Biochemist: A helix of the acyl carrier protein from Photorhabdus luminescens holds out a leucine, and our starting nanobody gathers around it.

The target sequence is: MNQLEIVARESLVASLTISITAQAISLQENMSDAYGLTSLNKVLFITSLCNKMKIDLSRFTEDDLENMRTLGNVIDILSAHAAT

The starting binder is: QVKLQESGGGLVQPGGSLRLSCASSVPIRSILLMGWYRQAPGKQRELVAGILRNGETGYADSVKGRFTISRDDAKNTVFLQMNSLTTEDTAVYYCNAILVEGTPLQLYWGQGTQVTVSS

This is the structural model for those sequences.
Amino acid sequence: MNQLEIVARESLVASLTISITAQAISLQENMSDAYGLTSLNKVLFITSLCNKMKIDLSRFTEDDLENMRTLGNVIDILSAHAAT
Amino acid sequence: QVKLQESGGGLVQPGGSLRLSCASSVPIRSILLMGWYRQAPGKQRELVAGILRNGETGYADSVKGRFTISRDDAKNTVFLQMNSLTTEDTAVYYCNAILVEGTPLQLYWGQGTQVTVSS
Repeated sequence: MNQLEIVARESLVASLTISITAQAISLQENMSDAYGLTSLNKVLFITSLCNKMKIDLSRFTEDDLENMRTLGNVIDILSAHAAT
Repeated sequence: QVKLQESGGGLVQPGGSLRLSCASSVPIRSILLMGWYRQAPGKQRELVAGILRNGETGYADSVKGRFTISRDDAKNTVFLQMNSLTTEDTAVYYCNAILVEGTPLQLYWGQGTQVTVSS
């Protein structure tokens, strides 16, 4: 498991109101449906994750945030921008 | 360059109230998220409250029921009303904004305003 996935899992857990371990989060589940992630907490989660990973938030658009529906989406999108 | 300016901090007794303001140099209706964070000595910066462009608000558990975030689009200002203050609320309070003006997201921080709750 790479560092981005580890930090992403931990950051998502910290943004949820339910009790769940980082390892129990599915990369394929819709985060709102499966884990109750609110729109506000999603924006805060992504901002915190980018800060921790030193990924420039200005490389993303509001549409990018909308398309981050699963944790897998988040990791893929951030990996693509981190590589450049 | 977007500028955020906090004001309204100060010294207050336990049980007292303060209202923080965060003025933005750009229209706040173009801002995706405005929020208040705080940092007490020796602690990490933590979220206090946030407000999305669509009006959704959120609060840290430690301030729910005591703090209220609101905004005034005409004044380009977000407010944090802080009631029933305790010494544990002592911190530097920072305004934060995520703008959606243009294609990329833009993250900005204010300089901070000190809130001290002391007898």

Structural biologist: That is the target's Leu40, numbering each chain sequentially rather than by an antibody scheme. All structures and outcomes here are predicted, not measured, and real binding may differ.

Biochemist: The binder's Leu32 touches target Val43, its Glu56 rests on target Leu40 and hydrogen-bonds to that backbone, and its Pro104 meets target Ser58. How would you describe the impact of Leu32His/Glu56Phe/Pro104Leu?

Structural biologist: Negative, most likely, so the starting design remains the reference, our best so far. The mutant has no reliable pose. Phenylalanine cannot make the glutamate's hydrogen bond, which may contribute.

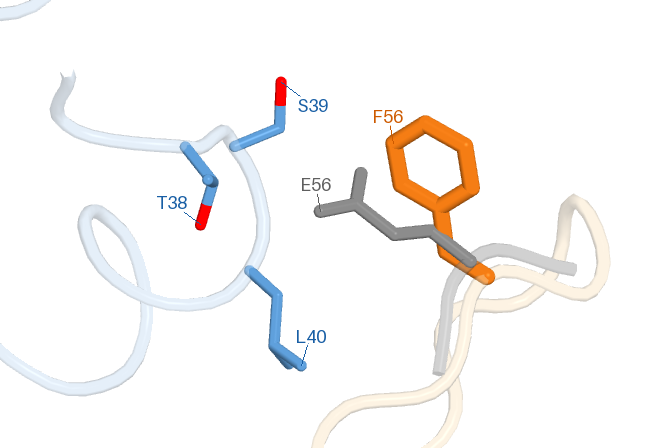
Glu56Phe is overlaid on the reference pose, old side chain gray and new orange, with target Thr38, Ser39 and Leu40 in blue. The close-ups each come from a single predicted structure, whose polar contacts are dashed; the discussion ignores those that don't recur across predictions.

Biochemist: Binder Leu33 covers target Leu40, Val43 and Leu44. Binder Leu105 sits among target Leu57, Phe60, Thr61 and Leu65, pairing backbones with Ser58 and Phe60. In which direction does Leu33Asp/Leu105Thr push binding?

Structural biologist: Downward, by prediction, and the pose is uncertain. Both replacements put polar groups against greasy surfaces, probably a poor exchange for leucine.

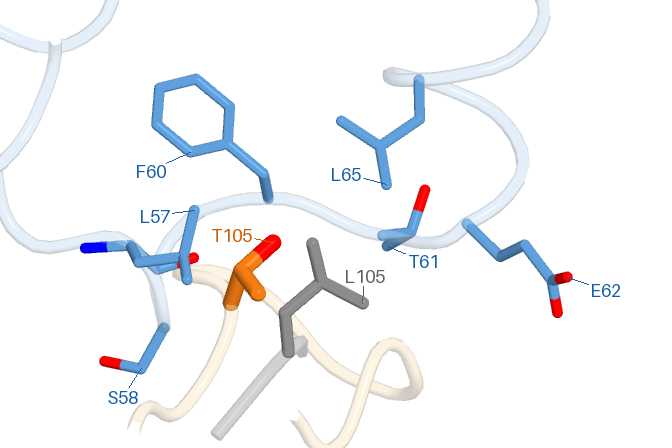
Leu105Thr is overlaid on the reference pose near target Leu57, Phe60 and Leu65.

Biochemist: Binder Glu56 bonds to target Leu40, while binder Val100 grazes target Glu62 and binder Thr103 leans on target Thr61. Would you expect Glu56Ser/Val100Arg/Thr103Asn to destabilise the complex?

Structural biologist: Yes, it is likely destabilised. Serine may be too short to reach the Leu40 backbone, but no dependable structure emerges to check that.

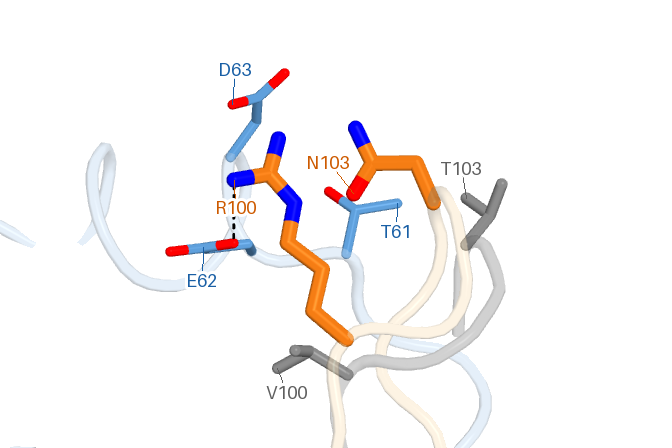
Val100Arg/Thr103Asn is shown with target Thr61, Glu62 and Asp63.

Biochemist: Binder Thr57 brushes target Leu40, and binder Leu107 lies against target Thr47. Does Thr57Ile/Leu107Glu make this a better binder?

Structural biologist: Yes, it is predicted to, and this mutant becomes the reference. Ile57 still only brushes Leu40, Glu107 lies against target Leu57, and binder Glu56 gains a hydrogen bond to target Thr38. Glutamate may suit the partly polar surroundings near target Asn51, though either replacement could be responsible.

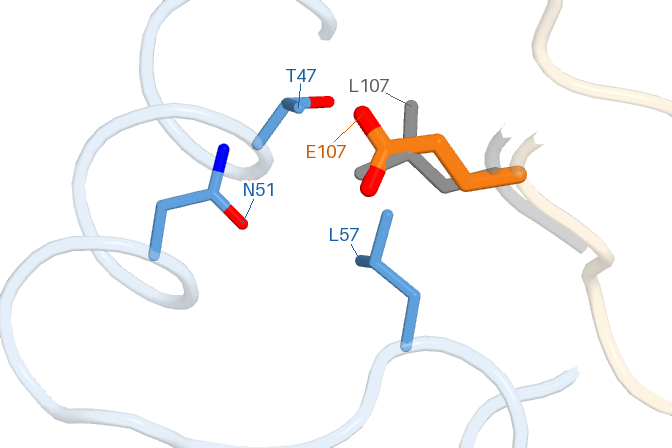
Leu107Glu is shown with target Thr47, Asn51 and Leu57.

Biochemist: Binder Asn54 grazes target Ser39, binder Leu105 now contacts target Phe60, Thr61 and Leu65, and binder Glu107 meets target Leu57. Does Asn54His/Leu105Phe/Glu107Gln enhance binding?

Structural biologist: No, it greatly reduces predicted binding, and the binder cannot be placed reliably. A rigid aromatic ring may be too bulky for the space that Leu105 fills.

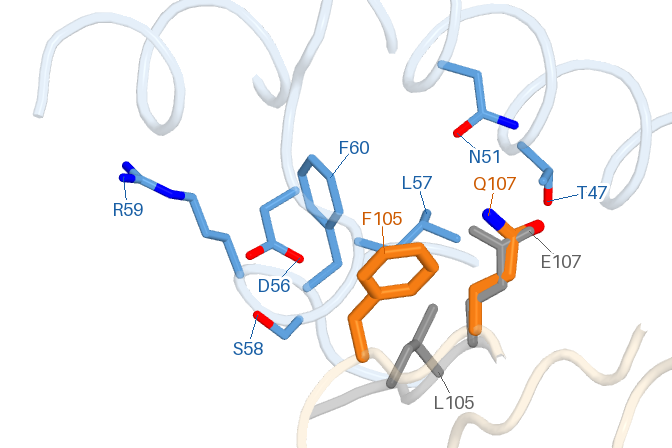
Leu105Phe/Glu107Gln is overlaid on the reference pose near target Asn51, Leu57 and Phe60.

Biochemist: Binder Leu52 covers target Ser39, Leu40 and Val43, and binder Gly58 just reaches Leu40. Would Leu52Phe/Gly58Met be a step backward?

Structural biologist: Yes, predicted binding worsens sharply, with no trustworthy pose. Enlarging both residues could crowd the target's Leu40.

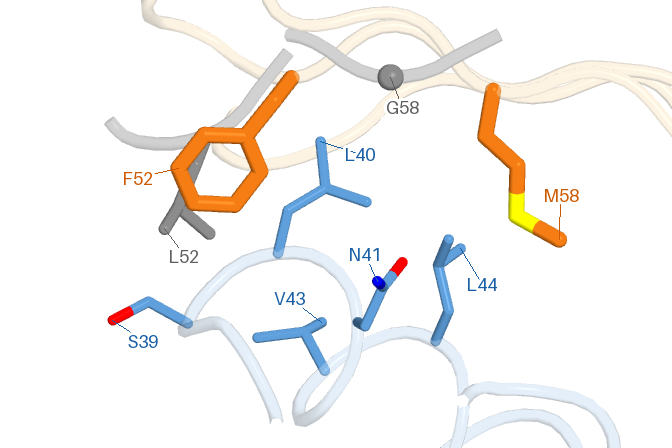
Leu52Phe/Gly58Met is shown with target Ser39, Leu40 and Val43.

Biochemist: With binder Gly58 grazing target Leu40 and binder Thr103 on target Thr61, what is the impact of Gly58Trp/Thr103Tyr?

Structural biologist: Negative, most likely. Trp58 settles against Leu40, but Tyr103 finds no lasting partner. Binder Glu56 loses its bond to the Leu40 backbone, and binder Leu105 leaves Thr61. The added packing apparently fails to repay those losses.

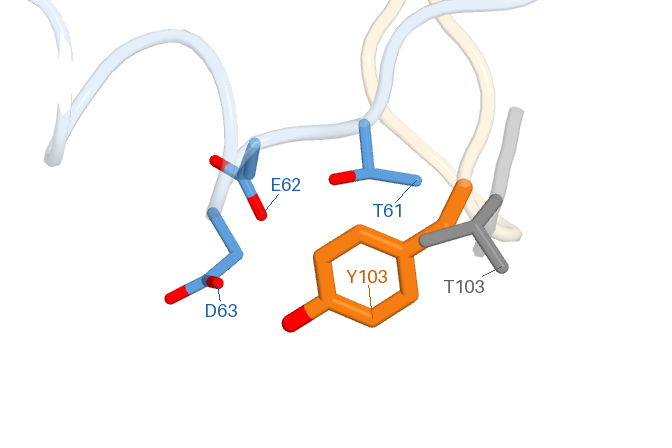
Thr103Tyr is shown with target Thr61, Glu62 and Asp63.

Biochemist: Binder Thr103 and Glu107 rest on target Thr61 and Leu57, respectively. Which way does Thr103Leu/Glu107Val push binding?

Structural biologist: Steeply downward, in the prediction. These positions may disfavor purely hydrophobic side chains, but the pose is too uncertain for contacts to explain it.

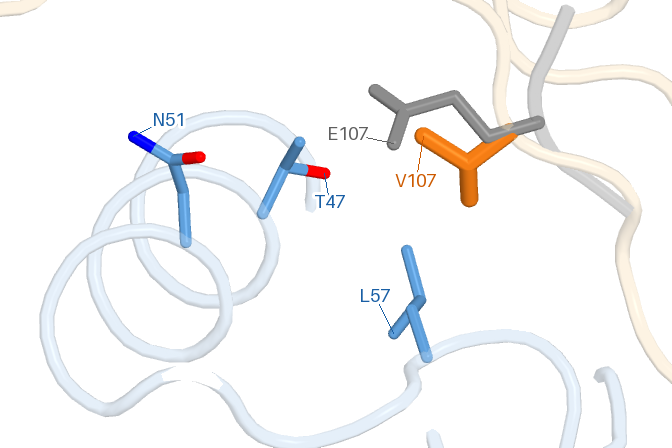
Glu107Val is shown with target Thr47, Asn51 and Leu57.

Biochemist: Binder Leu32 and Leu52 share target Val43, and binder Val100 now leans on target Glu62. Would Leu32Ala/Leu52Phe/Val100Leu destabilise the complex?

Structural biologist: Yes, severe destabilisation is expected, and no clear arrangement emerges. Alanine would cover less of Val43. Both mutants carrying Phe52 fare very badly, which suggests crowding without isolating it.

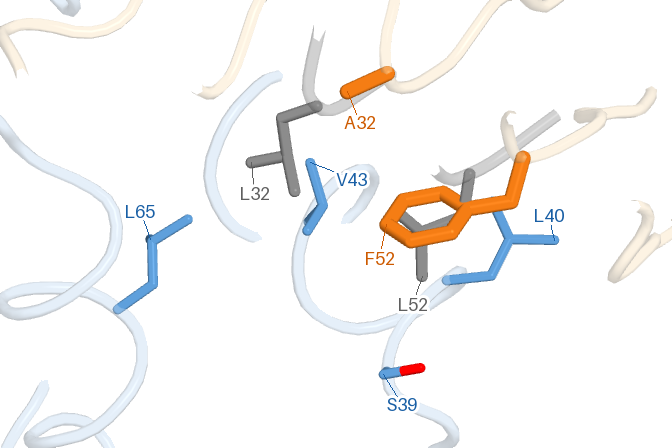
Leu32Ala/Leu52Phe is shown with target Ser39, Leu40, Val43 and Leu65.

Biochemist: Binder Glu56 bonds to target Thr38 and Leu40, binder Gly58 skims Leu40, and binder Ile98 contacts target Thr47. Does Glu56Leu/Gly58Lys/Ile98Pro make a better binder?

Structural biologist: No, a far worse one by prediction, without a credible pose. Leucine cannot supply the side-chain hydrogen bonds, and proline may distort the strand leading into CDR3.

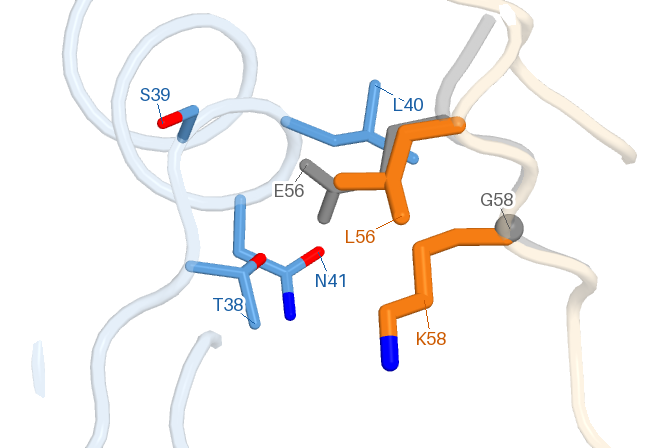
Glu56Leu/Gly58Lys is overlaid on the reference pose near target Thr38, Ser39 and Leu40.

Biochemist: Binder Leu32 touches target Val43, while binder Leu105 contacts target Phe60, Thr61 and Leu65. Does Leu32Phe/Leu105Ile enhance binding?

Structural biologist: No, it reduces modelled binding. Both new residues keep those contacts, and the backbone bond to Phe60 survives. The losses lie in CDR2: binder Leu52 leaves target Ser39, binder Arg53 loses its salt bridge to target Glu62, and binder Glu56 its bond to target Leu40. Altered shapes may shift how the whole binder sits.

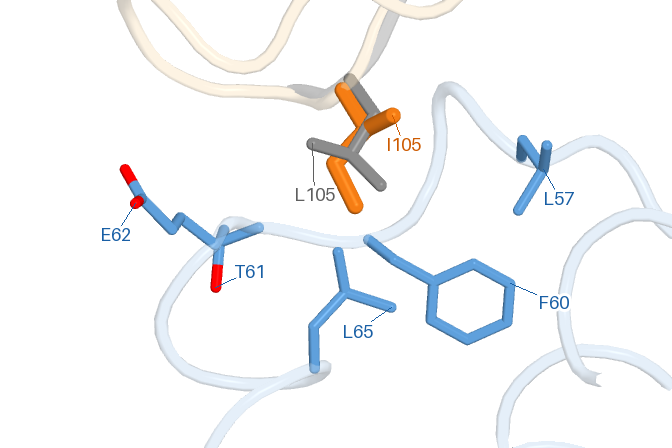
Leu105Ile is shown with target Phe60, Thr61 and Leu65.

Biochemist: Starting from those same leucines and contacts, would Leu32Ile/Leu105Arg be a step backward?

Structural biologist: Yes, computed binding worsens greatly, and the placement becomes unreliable. Burying arginine's charge beside target Phe60 and Leu65 would probably be costly.

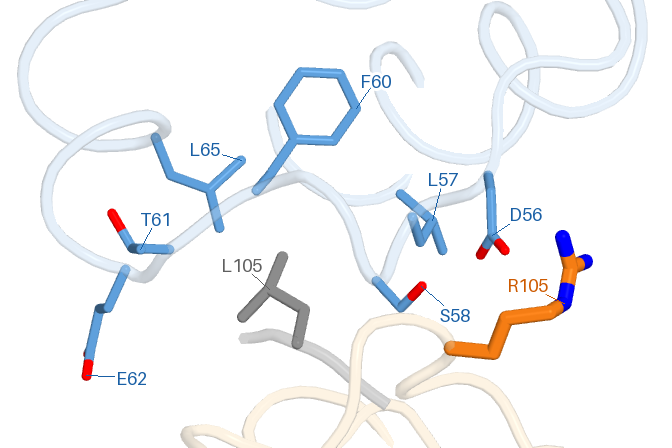
Leu105Arg is overlaid on the reference pose near target Leu57, Phe60 and Leu65.

Biochemist: Binder Thr103 lies on target Thr61, and binder Pro104 on target Ser58. How would you describe the impact of Thr103Arg/Pro104Gly?

Structural biologist: Positive, most likely, making this the reference. Both new residues only skim the target around Phe60 and Thr61. Binder Leu105 gives up Thr61 but regains its backbone hydrogen bond with Ser58. Glycine's flexibility may help the backbones pair, although arginine could also contribute.

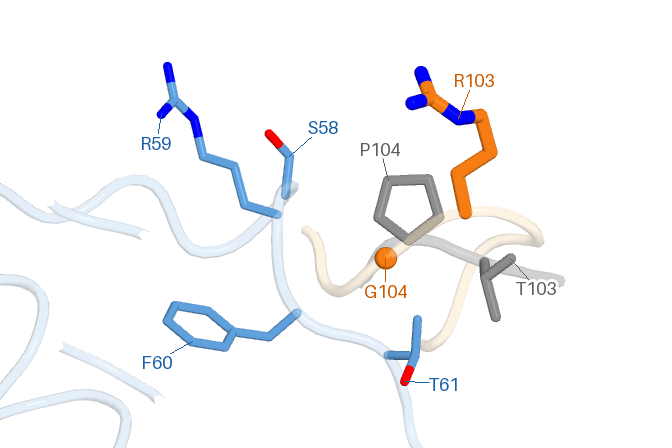
Thr103Arg/Pro104Gly is shown with target Ser58, Arg59, Phe60 and Thr61.

Biochemist: Binder Arg29 and Leu99 make no lasting contact, and binder Gln106 hardly reaches target Ser58. In which direction does Arg29Ser/Leu99Val/Gln106Tyr push binding?

Structural biologist: Upward, by prediction, so all three enter the reference. Tyr106 lies against Ser58, while Ser29 and Val99 still lack steady partners. The ring's broad surface is a plausible cause, but indirect effects on loop shape remain possible.

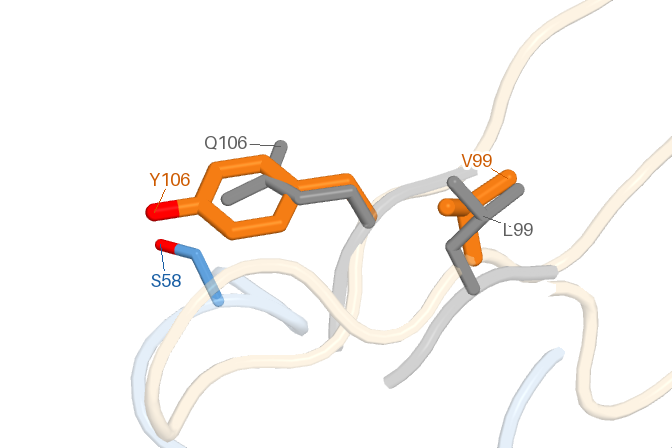
Leu99Val/Gln106Tyr is shown with target Ser58.

Biochemist: Binder Ile57 grazes target Leu40, binder Ile98 presses on target Thr47, and binder Gly104 skims target Ser58 and Phe60. Would you expect Ile57Thr/Ile98Val/Gly104Pro to destabilise the complex?

Structural biologist: Yes, that is the likely result. Thr57 still grazes Leu40, Pro104 rests on Ser58, and binder Leu105 recovers target Thr61, but Val98 only brushes target Thr47 and Leu57. The shorter side chain may matter, as may undoing two earlier replacements.

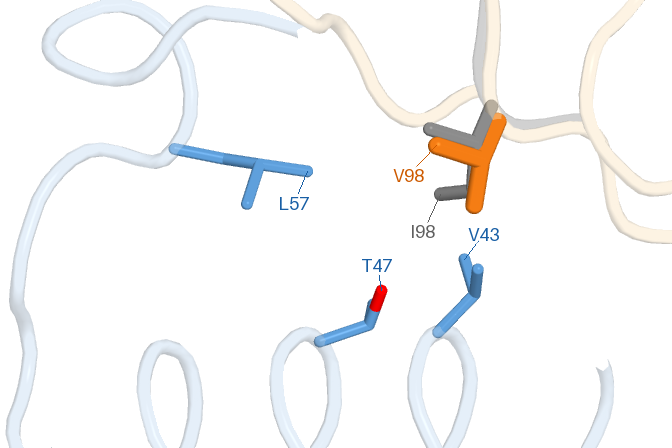
Ile98Val is shown with target Val43, Thr47 and Leu57.

Biochemist: Binder Gly50 and Ile51 make only glancing contact with target Leu40. Does Gly50Ser/Ile51Thr make a better binder?

Structural biologist: No, it is predicted to be about the same, so the reference stands. Both still graze Leu40, and Ser50 also brushes target Leu44. Binder Glu56 loses its bond to target Thr38, suggesting that this bond is dispensable.

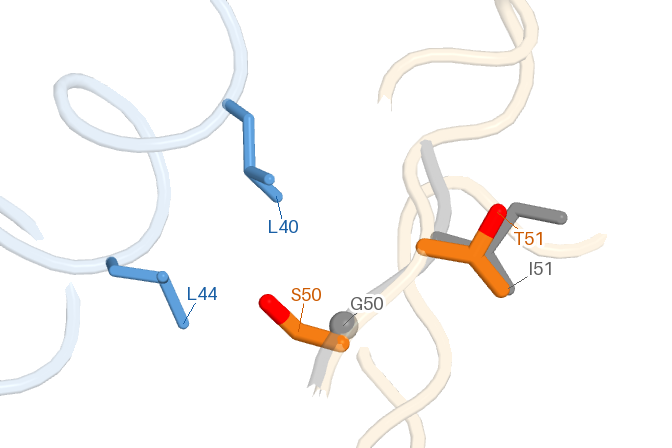
Gly50Ser/Ile51Thr is shown with target Leu40 and Leu44.

Biochemist: Binder Leu52 spans target Ser39, Leu40 and Val43, and binder Ile98 meets target Thr47. Does Leu52Ile/Ile98Leu enhance binding?

Structural biologist: No, expected binding falls. Ile52 loses Val43, and Leu98 only skims target Val43, Thr47 and Leu57. Size and greasiness are preserved, so where the side chains branch probably matters.

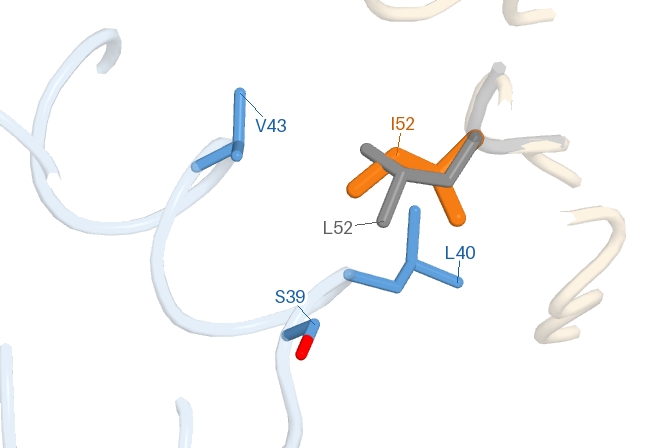
Leu52Ile is shown with target Ser39, Leu40 and Val43.

Biochemist: Binder Leu33 covers target Leu40, Val43 and Leu44, while binder Gly104 brushes target Ser58 and Phe60. Would Leu33Trp/Gly104Leu be a step backward?

Structural biologist: Yes, a large one in the prediction. Trp33 keeps the same partners, Leu104 reaches target Thr61, and binder Arg103 pairs backbones with target Glu62. However, binder Leu105 leaves target Leu65, and binder Glu107 loses the hydrogen bond it makes to target Asn51 in the reference. Extra bulk may unseat CDR3.

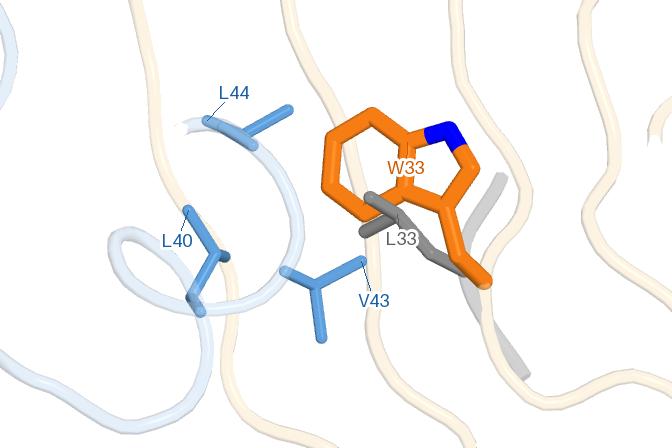
Leu33Trp is shown with target Leu40, Val43 and Leu44.

Biochemist: With binder Leu33 on that same patch and binder Arg53 salt-bridged to target Glu62, what is the impact of Leu33Tyr/Arg53Asp?

Structural biologist: Negative, most likely. Tyr33 keeps target Leu40 and Leu44 but misses Val43, and the binder's framework Leu47 loses Leu44. Asp53 puts a negative charge near Glu62, so repulsion and poorer packing may both contribute.

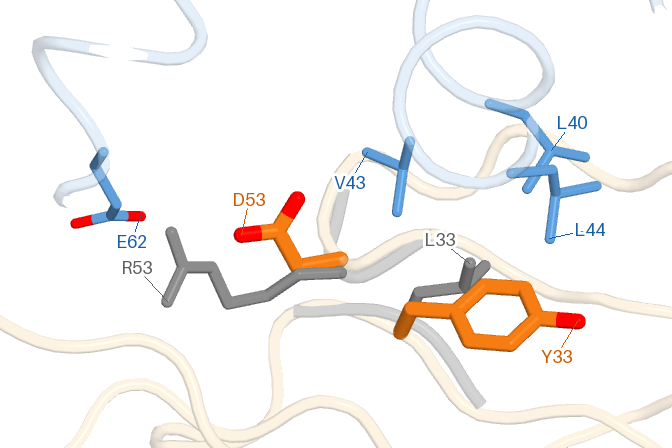
Leu33Tyr/Arg53Asp is shown with target Leu40, Val43, Leu44 and Glu62.

Biochemist: Which design comes out best overall?

Structural biologist: The one carrying Thr57Ile/Leu107Glu, Thr103Arg/Pro104Gly and Arg29Ser/Leu99Val/Gln106Tyr. It is predicted to bind far better than the start, with a confidently modelled interface.

Its sequence is: QVKLQESGGGLVQPGGSLRLSCASSVPISSILLMGWYRQAPGKQRELVAGILRNGEIGYADSVKGRFTISRDDAKNTVFLQMNSLTTEDTAVYYCNAIVVEGRGLYEYWGQGTQVTVSS

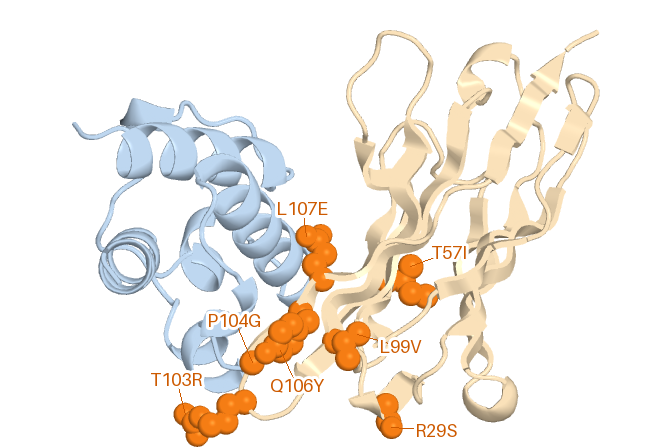
The final complex shows the target in pale blue and the binder in pale orange, with side chains that differ from the start as orange spheres.

Biochemist: So what does this target want from a binder?

Structural biologist: The predictions favor closely fitted aliphatic side chains. Binder leucines at 32, 33, 47 and 52 cover target Leu40, Val43 and Leu44, and binder Ile98 meets target Thr47. Binder Leu105 nestles among target Leu57, Phe60 and Leu65, pairing backbones with Ser58 and Phe60.

Around that core, they favor polar partners: binder Glu56 for the target's Leu40 backbone, binder Arg53 for target Glu62, and binder Glu107 for target Asn51. The binder's Arg103, flexible Gly104 and aromatic Tyr106 also accompany gains.

They disfavor aromatic bulk or charge in place of the core leucines, altered branching at 52 and 98, an acid at 53, and removing Glu56. Because the replacements always come in groups, each preference at a single position remains an inference.